# Designing a nanobody against a methyltransferase DNA binding domain

The target was the methylated-DNA-[protein]-cysteine S-methyltransferase DNA binding domain-containing protein from Actinomycetota.

Target sequence: MTPAPPGFHPHPDPTDLTPFQQAVVGVVTTLRKGEVATYAEVADDAGHPGAGQAVANVLRRVPDLPWWRVVPAGGRLYRTHAPTQAPLLRAEGVELTEDTTGRLHVDVG

Starting nanobody, numbered sequentially rather than by an antibody scheme: QLQLVESGGGLVQAGGSLRLSCTASGSFNSAGWFRQGPGKEREFVAYIYWILKETYYADSVKGRFTISRDNAKNTLYLQMNSLKSEDTAVYYCAAIFINSPIGMDVWGKGTRVTVSS

Here is the predicted structure of the unmutated complex.
């Protein structure tokens, strides 16, 4: 086990990913500019209904994924991610609305 | 403790150039530059993937700005050429640190860029 240099995280080899992680990567990489999916939808399309929380873990660990295109149920962005995620989504033409509590929402249909 | 420090901002005439730097105190994955102009919401500027080093730019800066990174120095750069008055803003870097808590993004305090005509 060799530690990675500071500021570097190697792209995981597909053979190092579990079947679940490979499936999630496969679904998420199909999302194009301006397209969004919920964590639950990604889990469903990956063949694992109900595994939405585990999808979030894949997005944090596997680099070079368009993570900002995956949103919570109902499109309500997490406050911890919204400052980064919202500008990225807006740059792709995704419309966001603010609710009365100040939380940003994406229309997920 | 996770920290990002921006530098390189200042006053520059339209048509000029500046290079911004963002030095991180630890390892991070993908990162990007964002900006907030007077009276405006924070907007996306440029993003660089970690390993593939693919870049993604807002339409308003494409062709004029270049994002790059030096992983050995934990540093993200933004080369800004052909600056316009509309580029006046506080520029922020943001990154997802490998060791950060689940779902936590980290932002610098920003560096001010003023483009005069």
């Amino acid at each position: 086990m060799t530690p990675a240099p500071p500021g570097f995280h190697p792209h995981p080899d597909p053979t190092d990913l579990t079947p679940f992680q490979q499936a999630v990567v496969g679904v998420v990489t199909t999302l194009r500019k301006g397209e969004v999916a919920t964590y639950a939808e990604v889990a469903d399309d990956a063949g694992h209904p109900g595994a939405g929380q585990a999808v979030a873990n894949v997005l944090r660990r596997v680099p070079d994924l368009p993570w900002w295109r995956v949103v919570p149920a109902g499109g309500r962005l997490y406050r911890t991610h919204a400052p980064t995620q919202a500008p990225l989504l807006r740059a792709e033409g995704v419309e966001l609305t603010e609710d009365t509590t100040g939380r940003l929402h994406v229309d997920v249909g | 403790q996770l920290q990002l420090v921006e530098s390189g901002g200042g006053l520059v005439q339209a048509g000029g150039s500046l290079r911004l730097s963002c030095t991180a105190s630890g390892s991070f994955n993908s990162a990007g530059w964002f900006r907030q102009g007077p009276g405006k919401e924070r907007e996306f500027v440029a993003y660089i993937y970690w390993i593939l080093k693919e870049t993604y730019y807002a339409d308003s800066v494409k062709g004029r700005f270049t994002i790059s990174r030096d992983n050995a120095k934990n540093t993200l750069y933004l080369q800004m050429n052909s600056l316009k008055s509309e580029d006046t803003a506080v520029y922020y870097c943001a990154a997802i640190f490998i060791n950060s808590p689940i779902g936590m993004d980290v932002w610098g305090k920003g560096t001010r860029v003023t483009v005069s005509s």

All the structures and binding effects described here were predicted by computation, not measured.

## CDR3 and the target around Thr80 and Thr84

In the prediction, G103F/D105S rendered the binder less sticky toward the target. Both positions lay in CDR3, the nanobody's third binding loop, where Gly103 had made a backbone hydrogen bond to target Thr80 and Asp105 had hydrogen-bonded to target Thr84. The mutant could not be placed on the target with confidence. A bulky ring in place of flexible glycine might have been responsible, or the loss of the aspartate, but the pair could not separate the two. The starting design remained the incumbent, the best so far.

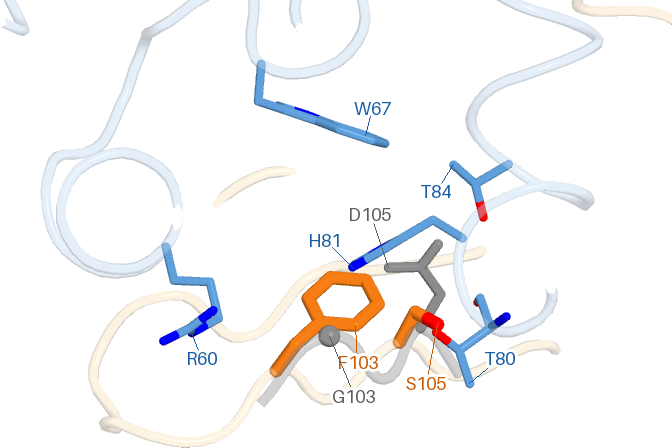
G103F/D105S laid onto the earlier pose, with old side chains in gray, new ones in orange, and target Arg60, Trp67, Thr80, His81 and Thr84 in blue. Dashes in these pictures mark polar contacts in a single prediction; a bond that most other predictions lack is treated as absent in the text.

M104H probably left the binder holding the target less tightly, according to the model. Met104, also in CDR3, had made no consistent contact with the target, yet the histidine version had no reliable binding position. The contacts did not explain this, though a polar ring replacing a flexible, oily chain may have altered the loop's shape. Methionine stayed.

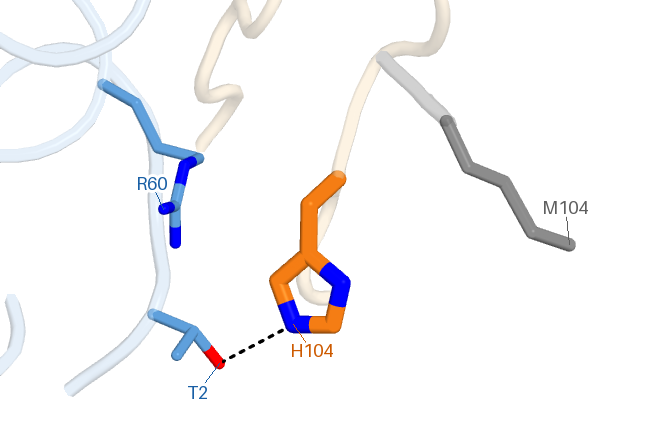
M104H, shown with target Thr2 and Arg60.

## CDR2 and the target's Asp64 loop

Once L52Y was introduced, the nanobody became a weaker binder in the prediction. Leu52, in the second binding loop, CDR2, had rested against target Asp64 and made a backbone hydrogen bond to it. With tyrosine, no convincing complex emerged, suggesting that a large aromatic ring was hard to fit beside this target loop. The change was dropped.

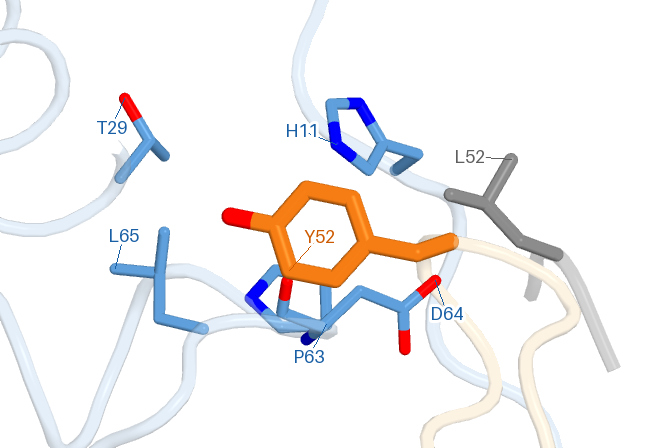
L52Y laid onto the earlier pose, with target His11, Thr29, Pro63, Asp64 and Leu65.

Bearing the L52S substitution, the binder was predicted to bind the target far more strongly. Ser52 kept the backbone hydrogen bond to target Asp64 and replaced leucine's packing with a further hydrogen bond to that residue. The nanobody also shifted, bringing its Ile51 against Asp64 and taking its Ile102 off target Arg60. A small hydroxyl group is a natural partner for a carboxylate, which plausibly explained why serine fared better than either leucine or the much larger tyrosine. This mutant became the incumbent.

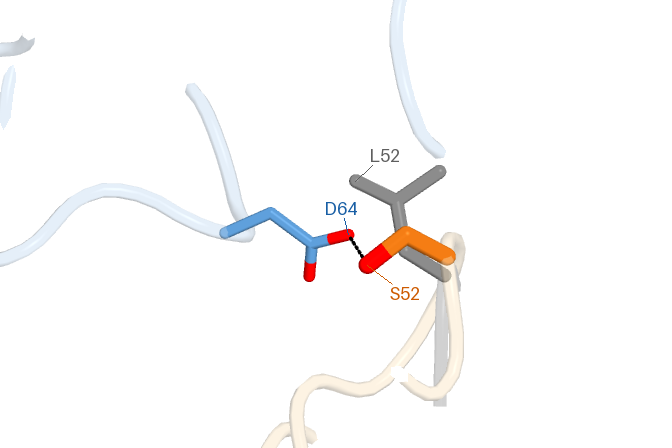
L52S, shown with target Asp64.

If W50H was introduced, binding was expected to weaken sharply. Trp50 in CDR2 had leaned on target Pro63 and made a backbone hydrogen bond to target Asp64. Histidine preserved the bond but lost the proline contact, and the binder moved. It was unclear whether the missing contact or histidine's own polar ring mattered more. Tryptophan was retained.

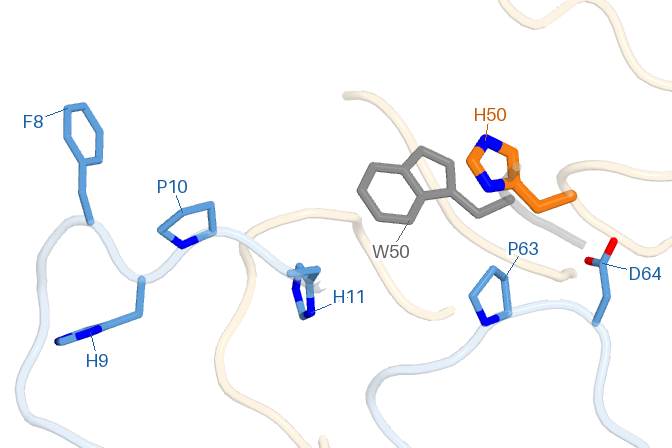
W50H, shown with target Phe8, His9, Pro10, His11, Pro63 and Asp64.

## The two ends of CDR3

The binder with D105W underperformed the incumbent by a wide computed margin. Aspartate had offered a hydrogen bond to Thr84, on a target helix, whereas the tryptophan mutant found no dependable orientation. The largest side chain may simply have been too much for this spot, and it was not kept.

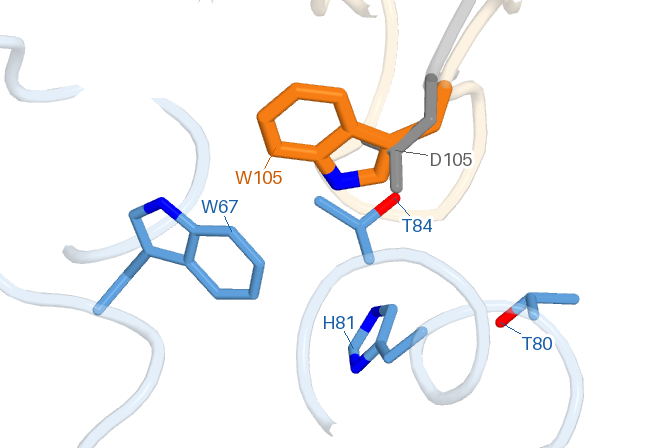
D105W, shown with target Trp67, Thr80, His81 and Thr84.

As modelled, I96Q/F97H made the binder no more or less sticky. Ile96 had nestled against target Trp67 and Thr84, contacts that glutamine gave up, while neither residue at binder position 97 touched the target consistently. The nanobody shifted, and its framework residue Phe34 lost contact with target Leu88. The contacts did not show why these losses cost so little. The incumbent stood.

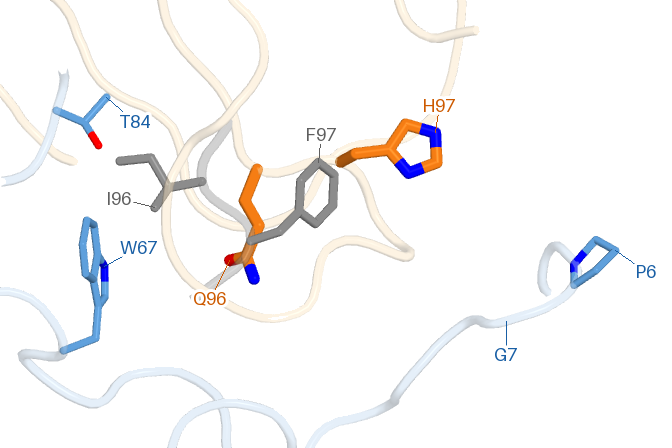
I96Q/F97H, shown with target Pro6, Gly7, Trp67 and Thr84.

## The loops near the target's N-terminal stretch

N99Y probably left the binder holding on about as tightly, by the prediction. Asn99 in CDR3 had only grazed target Arg60, while the larger tyrosine lay against target His9 and Arg61. The added packing brought no clear benefit, so asparagine stayed.

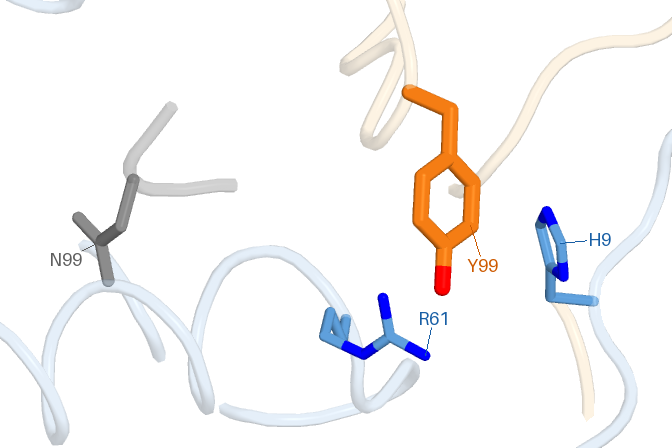
N99Y, with the old binder laid onto the new pose beside target His9 and Arg61.

With W50T in place, the nanobody became neither a tighter nor a weaker binder in the model. Like histidine before it, threonine kept the backbone hydrogen bond to target Asp64, lost the packing on target Pro63 and shifted the pose. Losing the proline contact therefore could not by itself explain the histidine result, which more likely reflected something particular to that side chain. The incumbent kept Trp50.

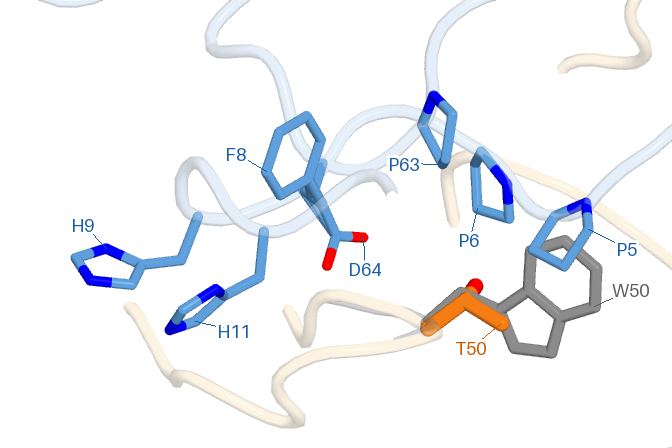
W50T, shown with target Pro5, Pro6, Phe8, His9, His11, Pro63 and Asp64.

## The binding loops along target Arg60 to Trp68

Carrying S52D/M104I, the binder was predicted to bind far less strongly. Ser52 had been hydrogen-bonded to target Asp64, Met104 still had no steady partner, and the mutant could not be positioned reliably. Putting one negative charge beside another was the obvious suspect, although the branched isoleucine in CDR3 could also have contributed. Neither change went forward.

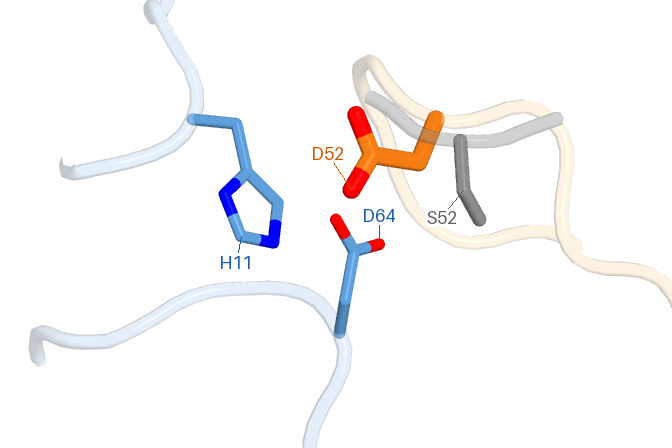
S52D, shown with target His11 and Asp64.

When Y49F/I102E was introduced, computed binding improved. At the start of CDR2, Phe49 kept tyrosine's packing on target Asp64 and Trp68 and added target Leu65. Binder position 102 had no lasting contact as either isoleucine or glutamate, but nearby Asp105 gained a hydrogen bond to target His81. Removing the hydroxyl may have suited the ring's partly nonpolar surroundings, though neither change could be credited alone. Both joined L52S in the new incumbent.

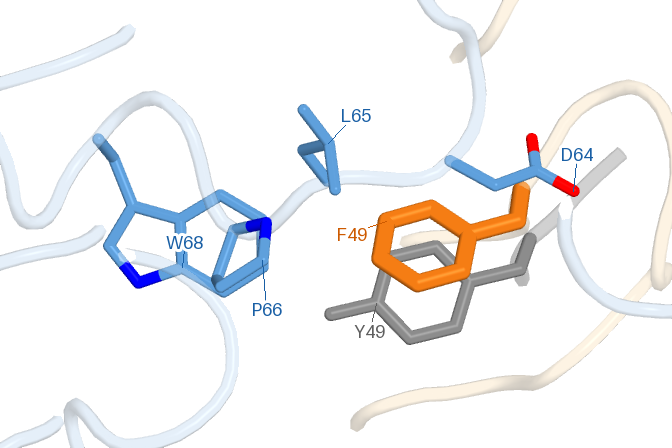
Y49F, shown with target Asp64, Leu65, Pro66 and Trp68.

The binder with S30E/N99D fell far short of the incumbent in predicted binding. Ser30 in CDR1 had brushed target Asp64, and binder Asn99 had by then formed a backbone-to-backbone hydrogen bond with target Arg60. With both acids present, the complex became uncertain. Glu30 may have been repelled by Asp64, or Asp99 may have disturbed CDR3 despite the positive arginine nearby. The pair was discarded.

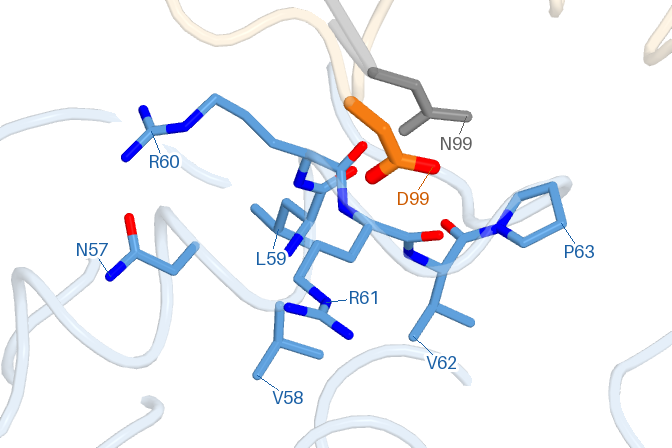
N99D laid onto the earlier pose, with the target stretch from Asn57 to Pro63, including Arg60.

## CDR3 and target His81

In the model, S100D left the binder about as sticky as before. Ser100 had made only glancing contact with target Arg60, whereas aspartate packed against it and formed a backbone hydrogen bond to target His81. Binder Trp50 also picked up target His11, and binder Phe97 reached target Pro6 and Gly7. An acid beside arginine looked attractive, but no salt bridge appeared, and the extra contacts gave no clear advantage. Serine remained.

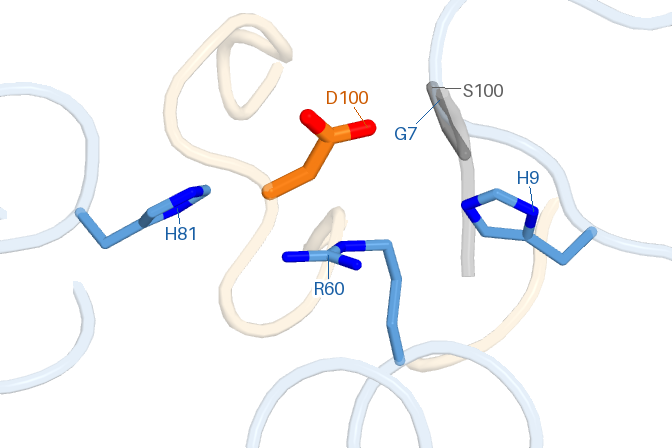
S100D, with the old binder laid onto the new pose beside target Gly7, His9, Arg60 and His81.

G103T likely left the binder's predicted grip about as tight. Gly103 had skimmed target His81, and threonine skimmed both Thr80 and His81. Elsewhere, binder Trp50 met target His11, while binder Phe97 gained packing on target Phe8 and a backbone hydrogen bond to His81. Glycine thus seemed dispensable here, at least when the replacement was small, but the incumbent was unchanged.

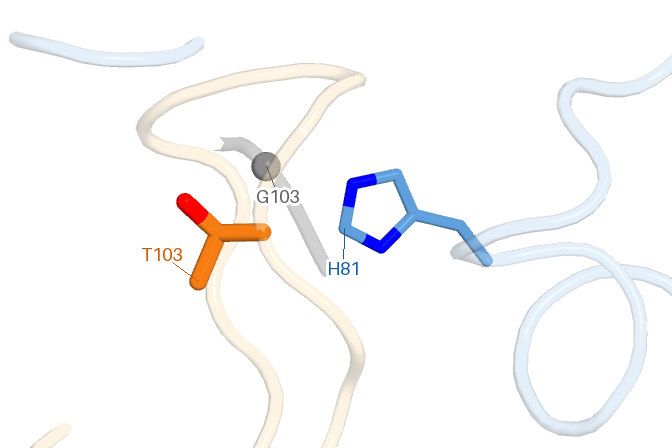
G103T, shown with target His81.

Once D105S was introduced on its own, the nanobody became a tighter binder in the prediction. Asp105 had hydrogen-bonded to target His81 and Thr84 and packed against the latter, while serine scarcely reached Thr84. The gains came elsewhere: binder Met104 settled against target Trp67 and His81, and binder Tyr47 against target Leu88, although binder Phe49 lost target Leu65.

A smaller, neutral residue may have let its neighbours fit more closely, which agreed with the poor showing of tryptophan here. The result also cast suspicion on G103F in the first mutant, though the surrounding sequence had since changed. D105S was carried into the incumbent.

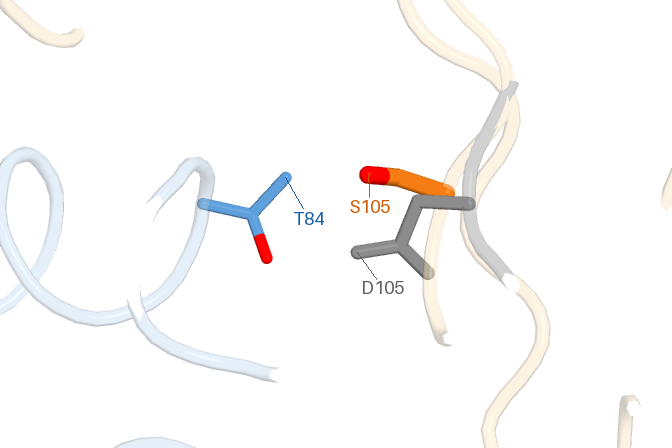
D105S, with the old binder laid onto the new pose beside target Thr84.

## CDR2 and the strand that follows it

Bearing I51R/Y56T, the binder was computed to bind far less strongly. Ile51 had packed against target His11, Pro63 and Asp64. Arginine kept the backbone hydrogen bond to Asp64 and the His11 contact, even adding a hydrogen bond there, but lost the other packing. Binder Tyr56 had lain against target Trp68 and Glu92 and hydrogen-bonded to the glutamate, and the short threonine held none of this. Binder Phe49 regained target Leu65, evidently too little to compensate. The lost contacts at either position could have explained the drop, and the incumbent stayed.

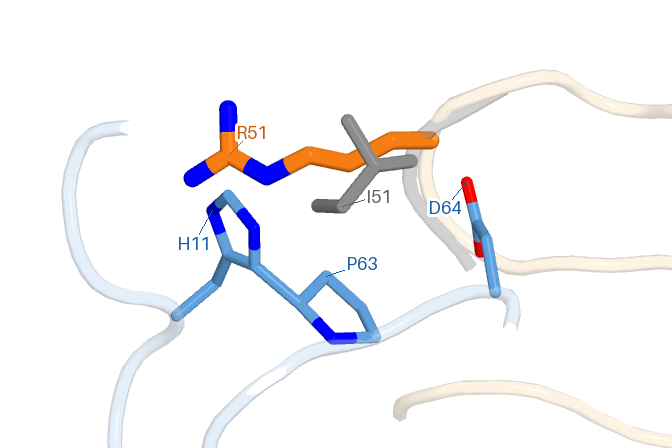
I51R, shown with target His11, Pro63 and Asp64.

## The whole interface

The best design overall carried Y49F/L52S/I102E/D105S. Its predicted binding was far better than that of the starting nanobody, and its interface was modelled with confidence.

Final sequence: QLQLVESGGGLVQAGGSLRLSCTASGSFNSAGWFRQGPGKEREFVAYIFWISKETYYADSVKGRFTISRDNAKNTLYLQMNSLKSEDTAVYYCAAIFINSPEGMSVWGKGTRVTVSS

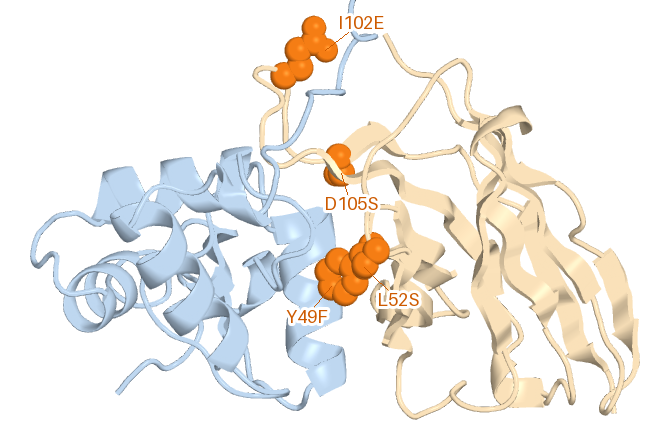
The final complex, with the target in pale blue, the binder in pale orange and the Y49F/L52S/I102E/D105S side chains as orange spheres.

The predictions favored a binder that gripped target Asp64 with CDR2, through backbone hydrogen bonds from Trp50, Ile51 and Ser52. Position 52 did best with a small hydrogen-bond donor, and position 50 accepted tryptophan or threonine. Beside them, the binder's aromatic Tyr47, Phe49 and Tyr56 covered target Trp68. Framework residues Phe34, Phe44 and Trp107 lay along the target helix from Pro83 to Ala91, while binder Glu41 and Asp59 formed salt bridges with target Arg90 and Lys33, though these five positions were never varied.

In CDR3, the predictions favored a small, neutral residue at 105, with nonpolar Ile96, Ile98 and Met104 gathered around target Trp67. They disfavored bulky aromatics at binder positions 52 and 105, and histidine at 50 or 104. Paired changes gave more tentative warnings against acids facing target Asp64, phenylalanine at 103, and replacing Ile51 and Tyr56 together. Extra contacts alone were a poor guide, and both single changes that improved predicted binding replaced a larger side chain with serine.